The target was an ACT domain-containing protein from Nitrososphaerota.

Target sequence (residues written without a prefix): MSRRRLLVRLSNSYEAVLKLLLFAKQGRISLRELHLKSDDDEISAEMVVEAPPEKVDWFVKKASGSPIVIECRSLE

Starting antibody Fv (heavy chain H: and light chain L:, each numbered sequentially): VH: QVQLQQSGAELVKPGASVKISCKASGYTFTSYYMNWVKQRPGKGLEWIGQIRTRDGITNYNGKFKGKATLTADKSSSTAYMQFSSLTSEDSAVYFCARTREGGSESMDYWGQGTTLTVSS VL: DIQMTQTTSSLSASLGDRVSISCRASQDILGFLNWYQQKPDGTVKLLIHYASTLQSGVPSRFSGSGFGTDYSLTITNLEQEDIATYFCQQYLNNPYTFGAGTKLEIK

Folding the sequences together gives this model.
């Protein structure tokens, strides 16, 4: 198990946030915190997740390669 | 004016390889994924995969992993799909279609299609 | 894989009619569904994204509805140019999958 802080930049839409949470569900990621801020163009999501390192790595790769996600990276 | 111009029809033998091109113009190529879709008569449409043109990250339909290879050339604004080990099941029309990065995950513009015929 | 079912393979209607084309998902897809039109010459364009959002440049006589597993595309005041095959497509999960299509003919 590891606790990771992630920054995710999304399209400014409800469907982008829904999709991000679905990725977390698919990866069986325990979501500890989710902080969303929006502006006219983007939603910035700061996530604190807890899961085995390989599942967190899967989630970051999945989100990073998805069209509704502009960027996903680990802050640690 | 957005255009996705695909390469011409291909007639090939089983076991061969083929590379189909999709040249983009009228928009910022590197702001989009390029999708590839297969259409066989009576079989409908199958999503093959997509490539993020700015850095080459790919997402494949697992059915097409190892069969199709997606690449993109930023300097020519051209996406490519290469098939290997062709069989008659690969005879189809193949479309490229773009999806905006950070957008709605829809294929909002499609190329004209490329007919591939695999015959012995 | 999520299966998309369009039970009606072809549909015949008159100019000016209202028609609805159904699409059913094998599991809840939460509105992550697009509609595409393929003209007889093979050209394809996006009509609707996220179940009900009309793509820019698409006539307002097209509309989409549904959530969960049951979705529909409605066309009112049918015109000759609406002769086409209509496909639904889910994008909840890889692989993205399409319905088999519904061919619309006008008498």
């Amino acid at each position: 198990m590891s606790r990771r802080r992630l920054l995710v930049r999304l399209s400014n839409s409800y469907e982008a946030v829904l999709k991000l949470l679905l990725f977390a569900k698919q990866g069986r990621i325990s979501l500890r915190e989710l902080h969303l801020k929006s502006d006219d163009d983007e939603i910035s999501a700061e996530m604190v997740v807890e899961a085995p390192p390989e599942k967190v790595d899967w989630f970051v790769k999945k989100a990073s390669g998805s069209p509704i996600v502009i960027e996903c990276r680990s802050l640690e | 004016q957005v255009q996705l111009q695909q390469s011409g029809a291909e007639l090939v033998k089983p076991g061969a390889s083929v590379k189909i091109s999709c040249k983009a113009s009228g928009y910022t190529f590197t702001s989009y994924y390029m999708n590839w879709v297969k259409q066989r008569p009576g079989k409908g449409l199958e999503w093959i995969g997509q490539i993020r043109t700015r850095d080459g990250i790919t997402n494949y339909n697992g059915k097409f992993k190892g069969k199709a290879t997606l690449t993109a050339d930023k300097s020519s604004s051209t996406a490519y799909m290469q098939f290997s080990s062709l069989t008659s099941e690969d005879s189809a029309v193949y479309f490229c279609a773009r999806t905006r990065e950070g957008g709605s995950e829809s294929m909002d513009y499609w190329g004209q299609g490329t007919t591939l015929t695999v015959s012995s | 894989d999520i299966q998309m079912t369009q039970t009606t393979s072809s549909l015949s209607a008159s100019l000016g009619d209202r028609v609805s084309i159904s699409c059913r998902a094998s599991q809840d897809i939460l509105g992550f569904l697009n509609w595409y039109q393929q003209k007889p010459d093979g050209t394809v364009k996006l009509l609707i994204h996220y179940a009900s959002t009309l793509q820019s440049g698409v006539p307002s006589r097209f509309s989409g509805s549904g959530f969960g597993t049951d979705y529909s595309l409605t066309i009112t005041n049918l015109e000759q140019e609406d002769i086409a095959t209509y496909f639904c497509q889910q994008y909840l999960n890889n692989p993205y999958t399409f319905g088999a299509g519904t061919k619309l003919e006008i008498k």

All structures and binding outcomes here were computed predictions, not measurements.

## Candidate 1

With H:Tyr33Thr/H:Asn59Asp engineered in, the target was predicted to find the antibody a looser partner. H:Tyr33 (CDR-H1) and H:Asn59 (CDR-H2) had both hydrogen-bonded to the Gly65 backbone, with the tyrosine also lying against Pro67. Threonine only grazed Pro67, and aspartate, unable to donate a hydrogen bond, made no lasting contact.

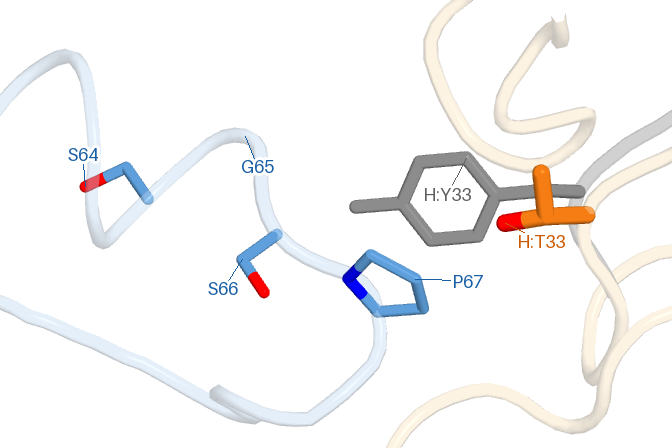
H:Tyr33Thr beside Gly65 and Pro67, with the old side chain gray, the new one orange and target residues blue. Throughout, dashed lines are the polar contacts of just the one model drawn; the text goes by what most predictions agree on, which may be fewer bonds.

## Candidate 2

H:Tyr33Gln/L:Phe32His: predicted binding deteriorated sharply versus the parent sequence. The complex could not be modelled reliably. L:Phe32 (CDR-L1) had rested on Glu15, Lys19 and Leu22 of a target helix, so replacing both large rings with more polar groups plausibly sacrificed packing in each chain.

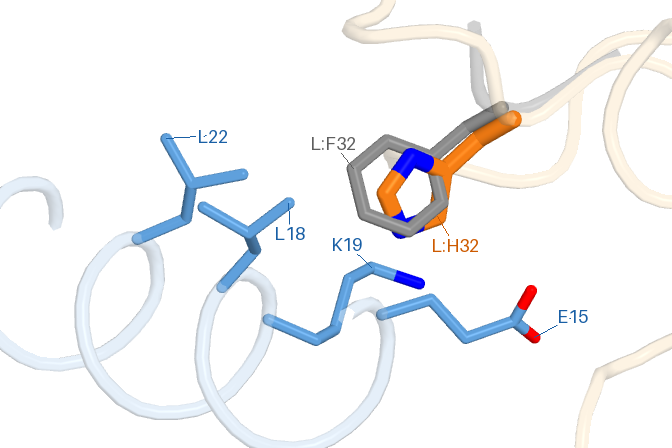
L:Phe32His, overlaid on the earlier pose, near Glu15, Lys19 and Leu22.

## Candidate 3

For predicted binding, H:Ser104Trp/H:Glu105Gly was highly detrimental. No dependable arrangement emerged. In CDR-H3, H:Ser104 had made no stable contact, whereas H:Glu105 had formed a salt bridge with Lys19, hydrogen-bonded to Ser66 and leaned on Pro67 and Ile68. Glycine could replace none of this, though the bulky tryptophan may also have interfered.

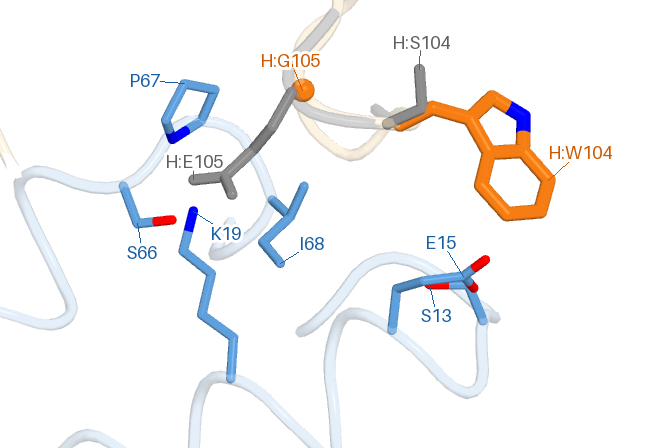
H:Ser104Trp/H:Glu105Gly near Lys19, Ser66, Pro67 and Ile68.

## Candidate 4

There was reason to expect that H:Thr99Ile/H:Ser104Asn made binding stronger, and it became the parent sequence. Isoleucine at H:99 (CDR-H3) sat against Pro67 as threonine had, perhaps suiting that nonpolar ring better. H:104 still had no persistent contact, and H:Glu105 came off Ile68, so the contacts did not clearly explain the gain.

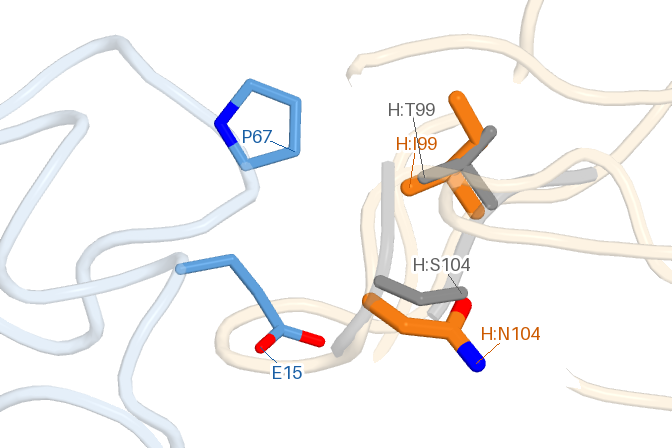
H:Thr99Ile/H:Ser104Asn with Glu15 and Pro67.

## Candidate 5

Were the binder to take on H:Arg52Gly/H:Glu101Phe, the predicted result was a loss of binding. Glycine removed the CDR-H2 hydrogen bond from H:Arg52 to the Ser64 backbone. H:Glu101 (CDR-H3) had skimmed Pro67, Val69 and Ile70, while phenylalanine skimmed only Pro67, adding bulk without real packing. A new bond from H:Arg54 to the Ile70 backbone apparently did not compensate.

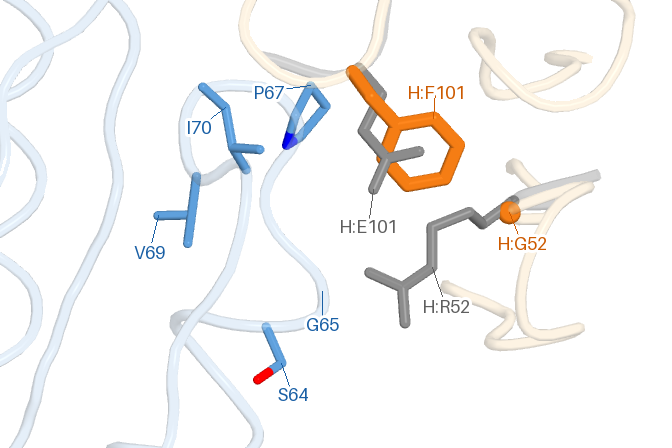
H:Arg52Gly/H:Glu101Phe near Ser64, Pro67, Val69 and Ile70.

## Candidate 6

Given H:Gly102Tyr/L:Tyr96Phe, the target was expected to find the antibody a far looser partner. The backbone of H:102 (CDR-H3) stayed hydrogen-bonded to Ser11 and the Pro67 backbone, and the new ring reached Val69 and Ile70. L:96 (CDR-L3) lost its faint touch on Pro67, and L:Leu92 replaced L:Leu30 against Leu22. These shifts hardly accounted for so large a drop.

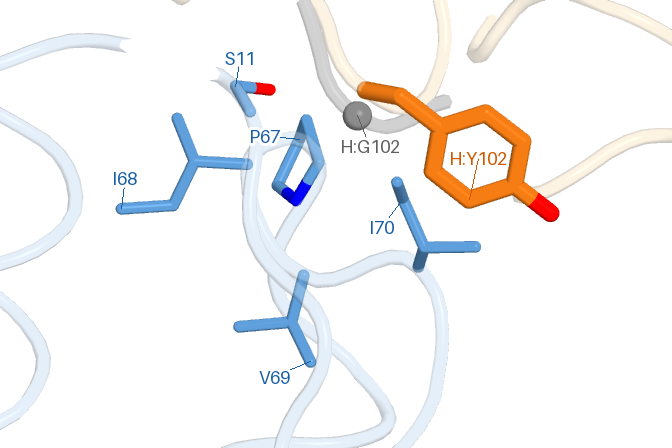
H:Gly102Tyr near Ser11, Pro67, Val69 and Ile70.

## Candidate 7

H:Gly102Ala/L:Asn93Val: modelled binding fell below that of the parent sequence. Alanine preserved the backbone bonds and met Ile70, while valine in CDR-L3 gave up the asparagine's hydrogen bond to Gln26. Either mutation could have been responsible, but the H:102 turn may have needed a backbone shape easiest for glycine.

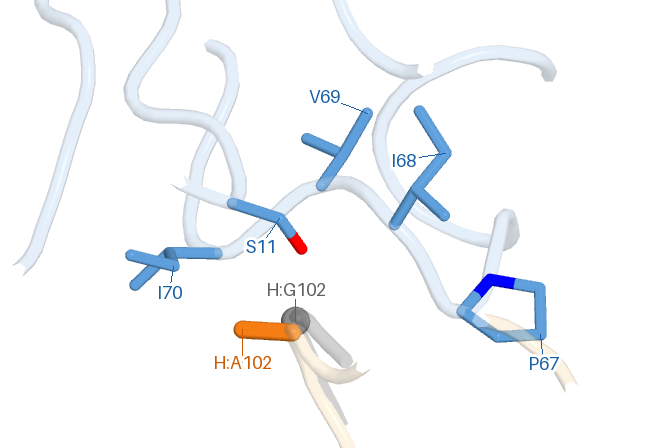
H:Gly102Ala near Ser11, Pro67 and Ile70.

## Candidate 8

For binding to the target, H:Gly102Gln/H:Gly103Pro was predicted to be very damaging. The antibody's placement became uncertain. H:Gly102 had bonded to Ser11 and Pro67, with H:Gly103 brushing those residues and Ile68. Replacing both glycines, one with rigid proline, probably distorted the tip of CDR-H3.

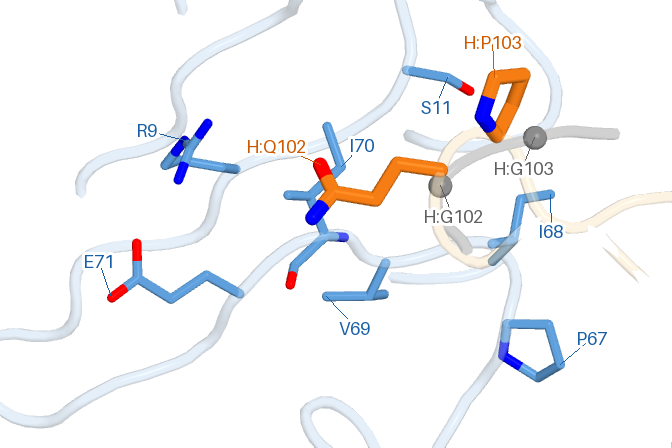
H:Gly102Gln/H:Gly103Pro, overlaid on the earlier pose, near Ser11, Pro67 and Ile68.

## Candidate 9

There were grounds to expect that H:Gly102Ser/L:Phe32Ser made binding much weaker. No trustworthy complex was obtained. Serine was too small to cover Glu15, Leu18, Lys19 and Leu22 as L:Phe32 had, and the glycine bonded to Ser11 and Pro67 was replaced too, so the causes could not be separated.

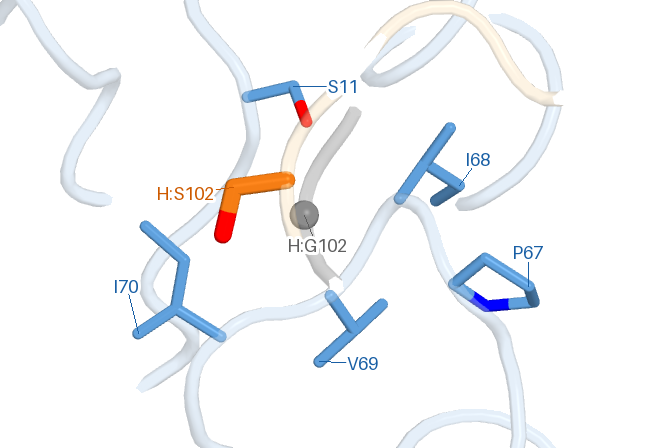
H:Gly102Ser near Ser11 and Pro67.

## Candidate 10

Had the binder adopted H:Ile99Leu/H:Glu105Thr, the expected result was a large loss of binding. Leucine maintained the packing on Pro67, but the short, neutral threonine lost the Lys19 salt bridge and only brushed Pro67 and Ile68. The missing charge pair seemed the likelier cause, despite a new bond from the L:Leu92 backbone to Lys19.

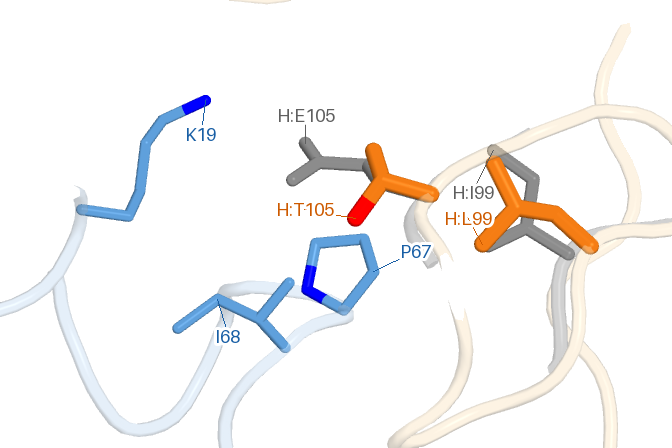
H:Ile99Leu/H:Glu105Thr near Lys19, Pro67 and Ile68.

## Candidate 11

With H:Glu105Pro/L:Leu92Ile built in, the target was predicted to find the antibody a much looser partner. The binding geometry was left unresolved. L:Leu92 (CDR-L3) had lain only at the edge of Lys19 and Leu22, and its replacement was conservative. Suspicion therefore fell on proline, which removed the charge facing Lys19 and constrained the loop.

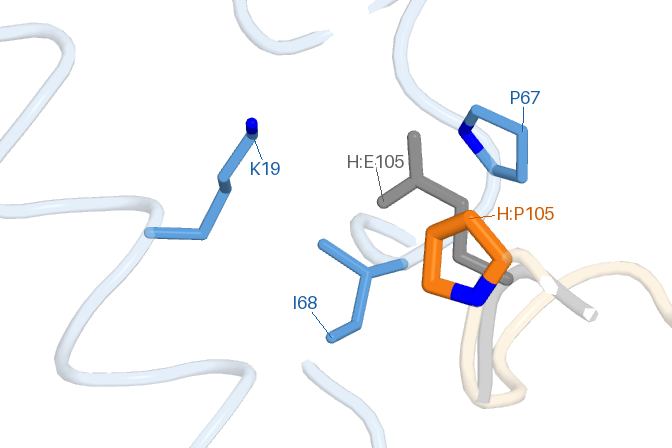
H:Glu105Pro near Lys19, Pro67 and Ile68.

## Candidate 12

H:Tyr33Trp/L:Leu30Phe: predicted binding improved, and this candidate became the parent sequence. Tryptophan gave up the hydrogen bond to Gly65 but lay across both Gly65 and Pro67, while phenylalanine in CDR-L1 took over the contact with Leu22. L:Asn93 lost its Gln26 bond. Together with the threonine and glutamine results, this suggested that a broad ring mattered more at H:33 than a hydrogen bond.

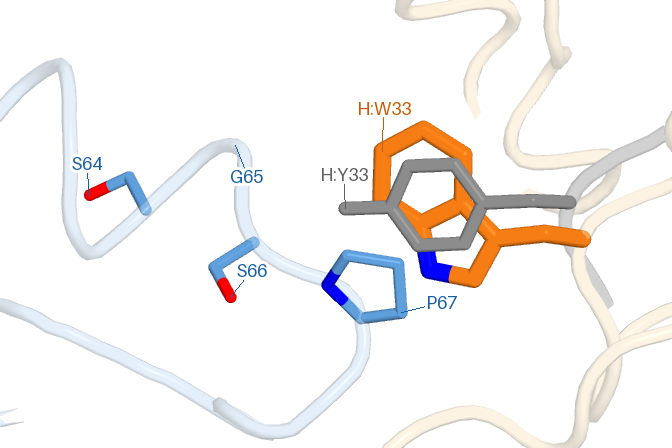
H:Tyr33Trp beside Gly65 and Pro67.

## Candidate 13

For predicted binding, H:Gln50Lys/L:Tyr96Val was about neutral and was not kept. Lysine in CDR-H2 hydrogen-bonded to the Gly65 backbone, which glutamine had only grazed, and valine lost a marginal Pro67 contact. H:Glu105 bonded to Ser66 and L:Asn93 to Lys62, but H:Arg52 and H:Asn59 released Ser64 and Gly65. Gains and losses apparently cancelled.

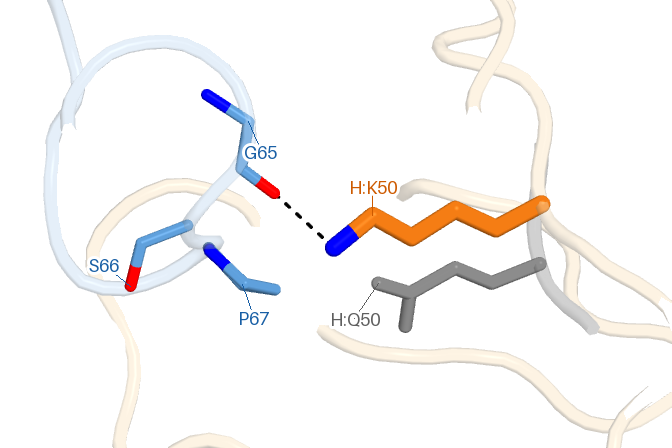
H:Gln50Lys near Gly65, Ser66 and Pro67.

## Candidate 14

There was reason to expect that L:Phe32Tyr/L:Leu92Thr made binding neither stronger nor weaker, so the parent sequence stood. Tyrosine stayed against Lys19 and exchanged packing on Glu15 and Leu18 for hydrogen bonds to the Glu15 and Lys19 backbone. Threonine remained as peripheral as leucine. Retaining a six-membered aromatic ring at L:32 was probably what made the exchange tolerable.

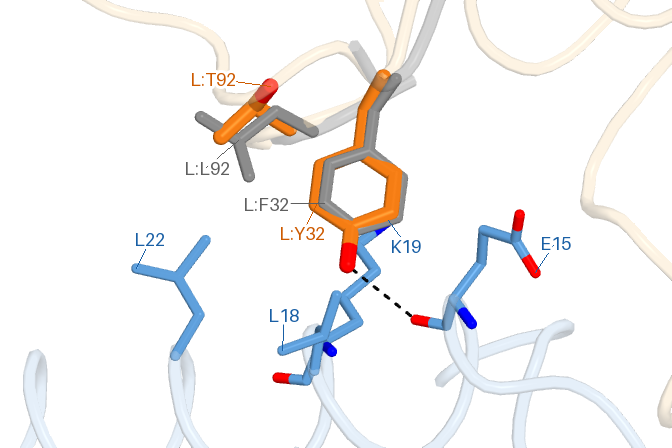
L:Phe32Tyr/L:Leu92Thr near Glu15, Leu18, Lys19 and Leu22.

## Candidate 15

Were the binder to acquire H:Glu105Phe/L:Leu92Glu, the computed result was a severe loss of binding. No credible docking was found. Phenylalanine could not reproduce the salt bridge from H:Glu105 to Lys19, and a glutamate at L:92, previously on the fringe of that lysine, evidently offered no substitute.

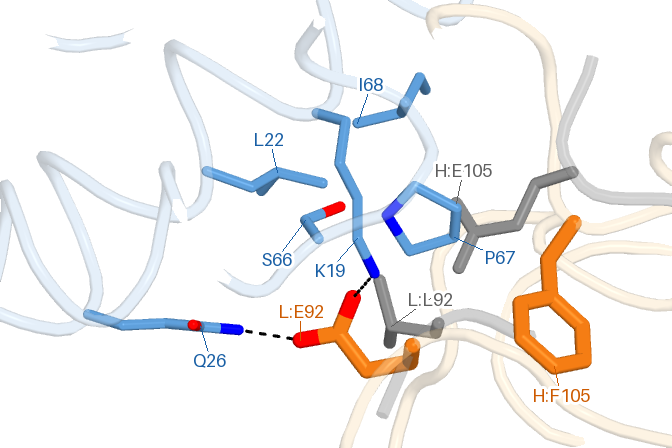
H:Glu105Phe/L:Leu92Glu near Lys19, Leu22 and Pro67.

## Candidate 16

With H:Asn59Tyr/H:Glu101Ile introduced, the target was predicted to find the antibody a tighter partner, and the pair entered the parent sequence. Tyrosine kept the Gly65 backbone bond, added another to the Lys61 backbone, and lay along Lys61, Ser64 and Gly65. Isoleucine settled against Ile70, a nonpolar match that glutamate had barely reached. Both plausibly helped. H:Gln50, H:Arg54 and H:Glu105 also gained bonds to Gly65, Ile70 and Ser66 respectively, while H:Arg52 lost its Ser64 bond.

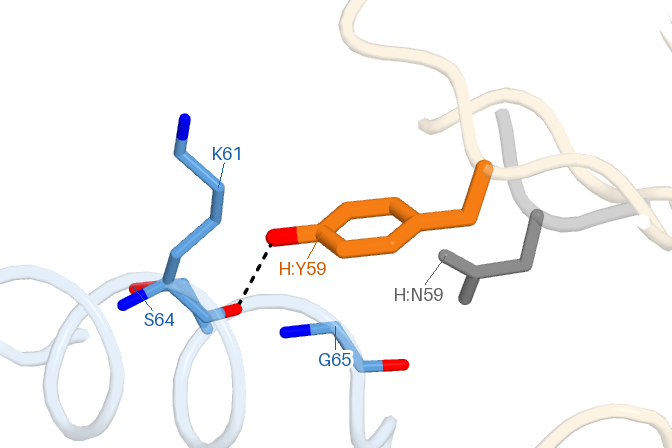
H:Asn59Tyr beside Lys61, Ser64 and Gly65.

## Candidate 17

L:Phe30Tyr/L:Tyr50His: predicted binding held steady versus the parent sequence, and neither mutation was retained. Tyrosine rested on Leu22 as phenylalanine had, and histidine at L:50 (CDR-L2) still lay against Glu15. Both sites appeared to tolerate a change of ring.

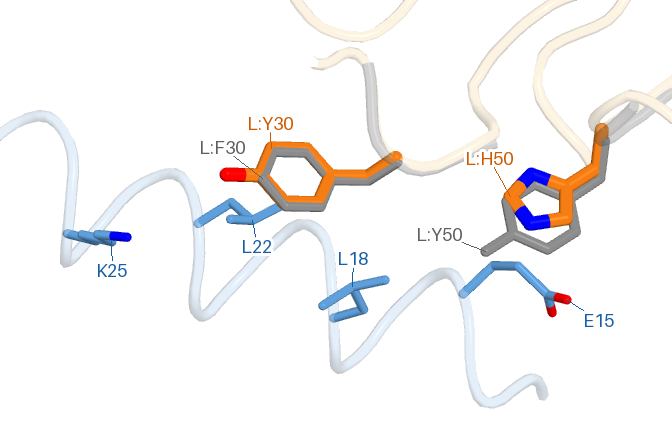
L:Phe30Tyr/L:Tyr50His near Glu15 and Leu22.

## The resulting design

The best design was candidate 16, carrying H:Tyr33Trp/H:Asn59Tyr/H:Thr99Ile/H:Glu101Ile/H:Ser104Asn/L:Leu30Phe. Its interface was modelled with confidence, and its predicted binding was far better than at the start.

Final sequence: VH: QVQLQQSGAELVKPGASVKISCKASGYTFTSYWMNWVKQRPGKGLEWIGQIRTRDGITYYNGKFKGKATLTADKSSSTAYMQFSSLTSEDSAVYFCARIRIGGNESMDYWGQGTTLTVSS VL: DIQMTQTTSSLSASLGDRVSISCRASQDIFGFLNWYQQKPDGTVKLLIHYASTLQSGVPSRFSGSGFGTDYSLTITNLEQEDIATYFCQQYLNNPYTFGAGTKLEIK

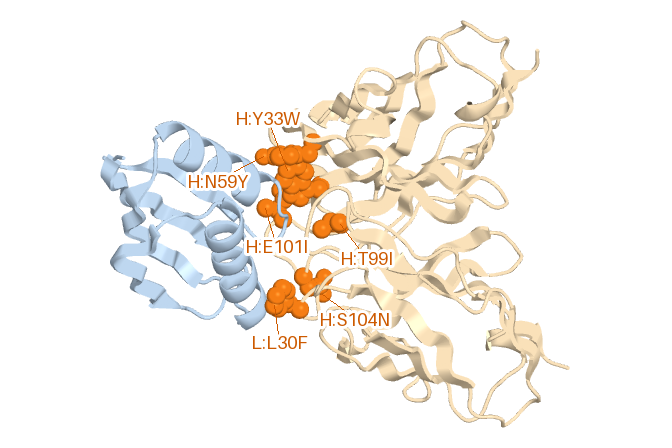
The final complex, with the target pale blue, the antibody pale orange and mutated side chains as orange spheres.

## What the target wanted

The predictions favored large aromatics at H:33 and H:59, covering the stretch from Lys61 to Pro67, with isoleucines at H:99 and H:101 against Pro67 and Ile70. Hydrogen bonds to exposed target backbone supported this packing, though the one from H:Arg52 appeared dispensable. Glycines at H:102 and H:103 held the loop beside Ser11, and glutamate at H:105 paired with Lys19. In the light chain, aromatic rings at L:30, L:32 and L:50 suited the helix from Glu15 to Leu22, and the L:Tyr91 backbone bonded to Lys19.

The predictions argued against replacing H:Glu105 or H:Gly102, since every such candidate fared worse, and against smaller polar residues at H:33 or L:32. Because mutations always came in pairs, these preferences remained inferences about individual positions.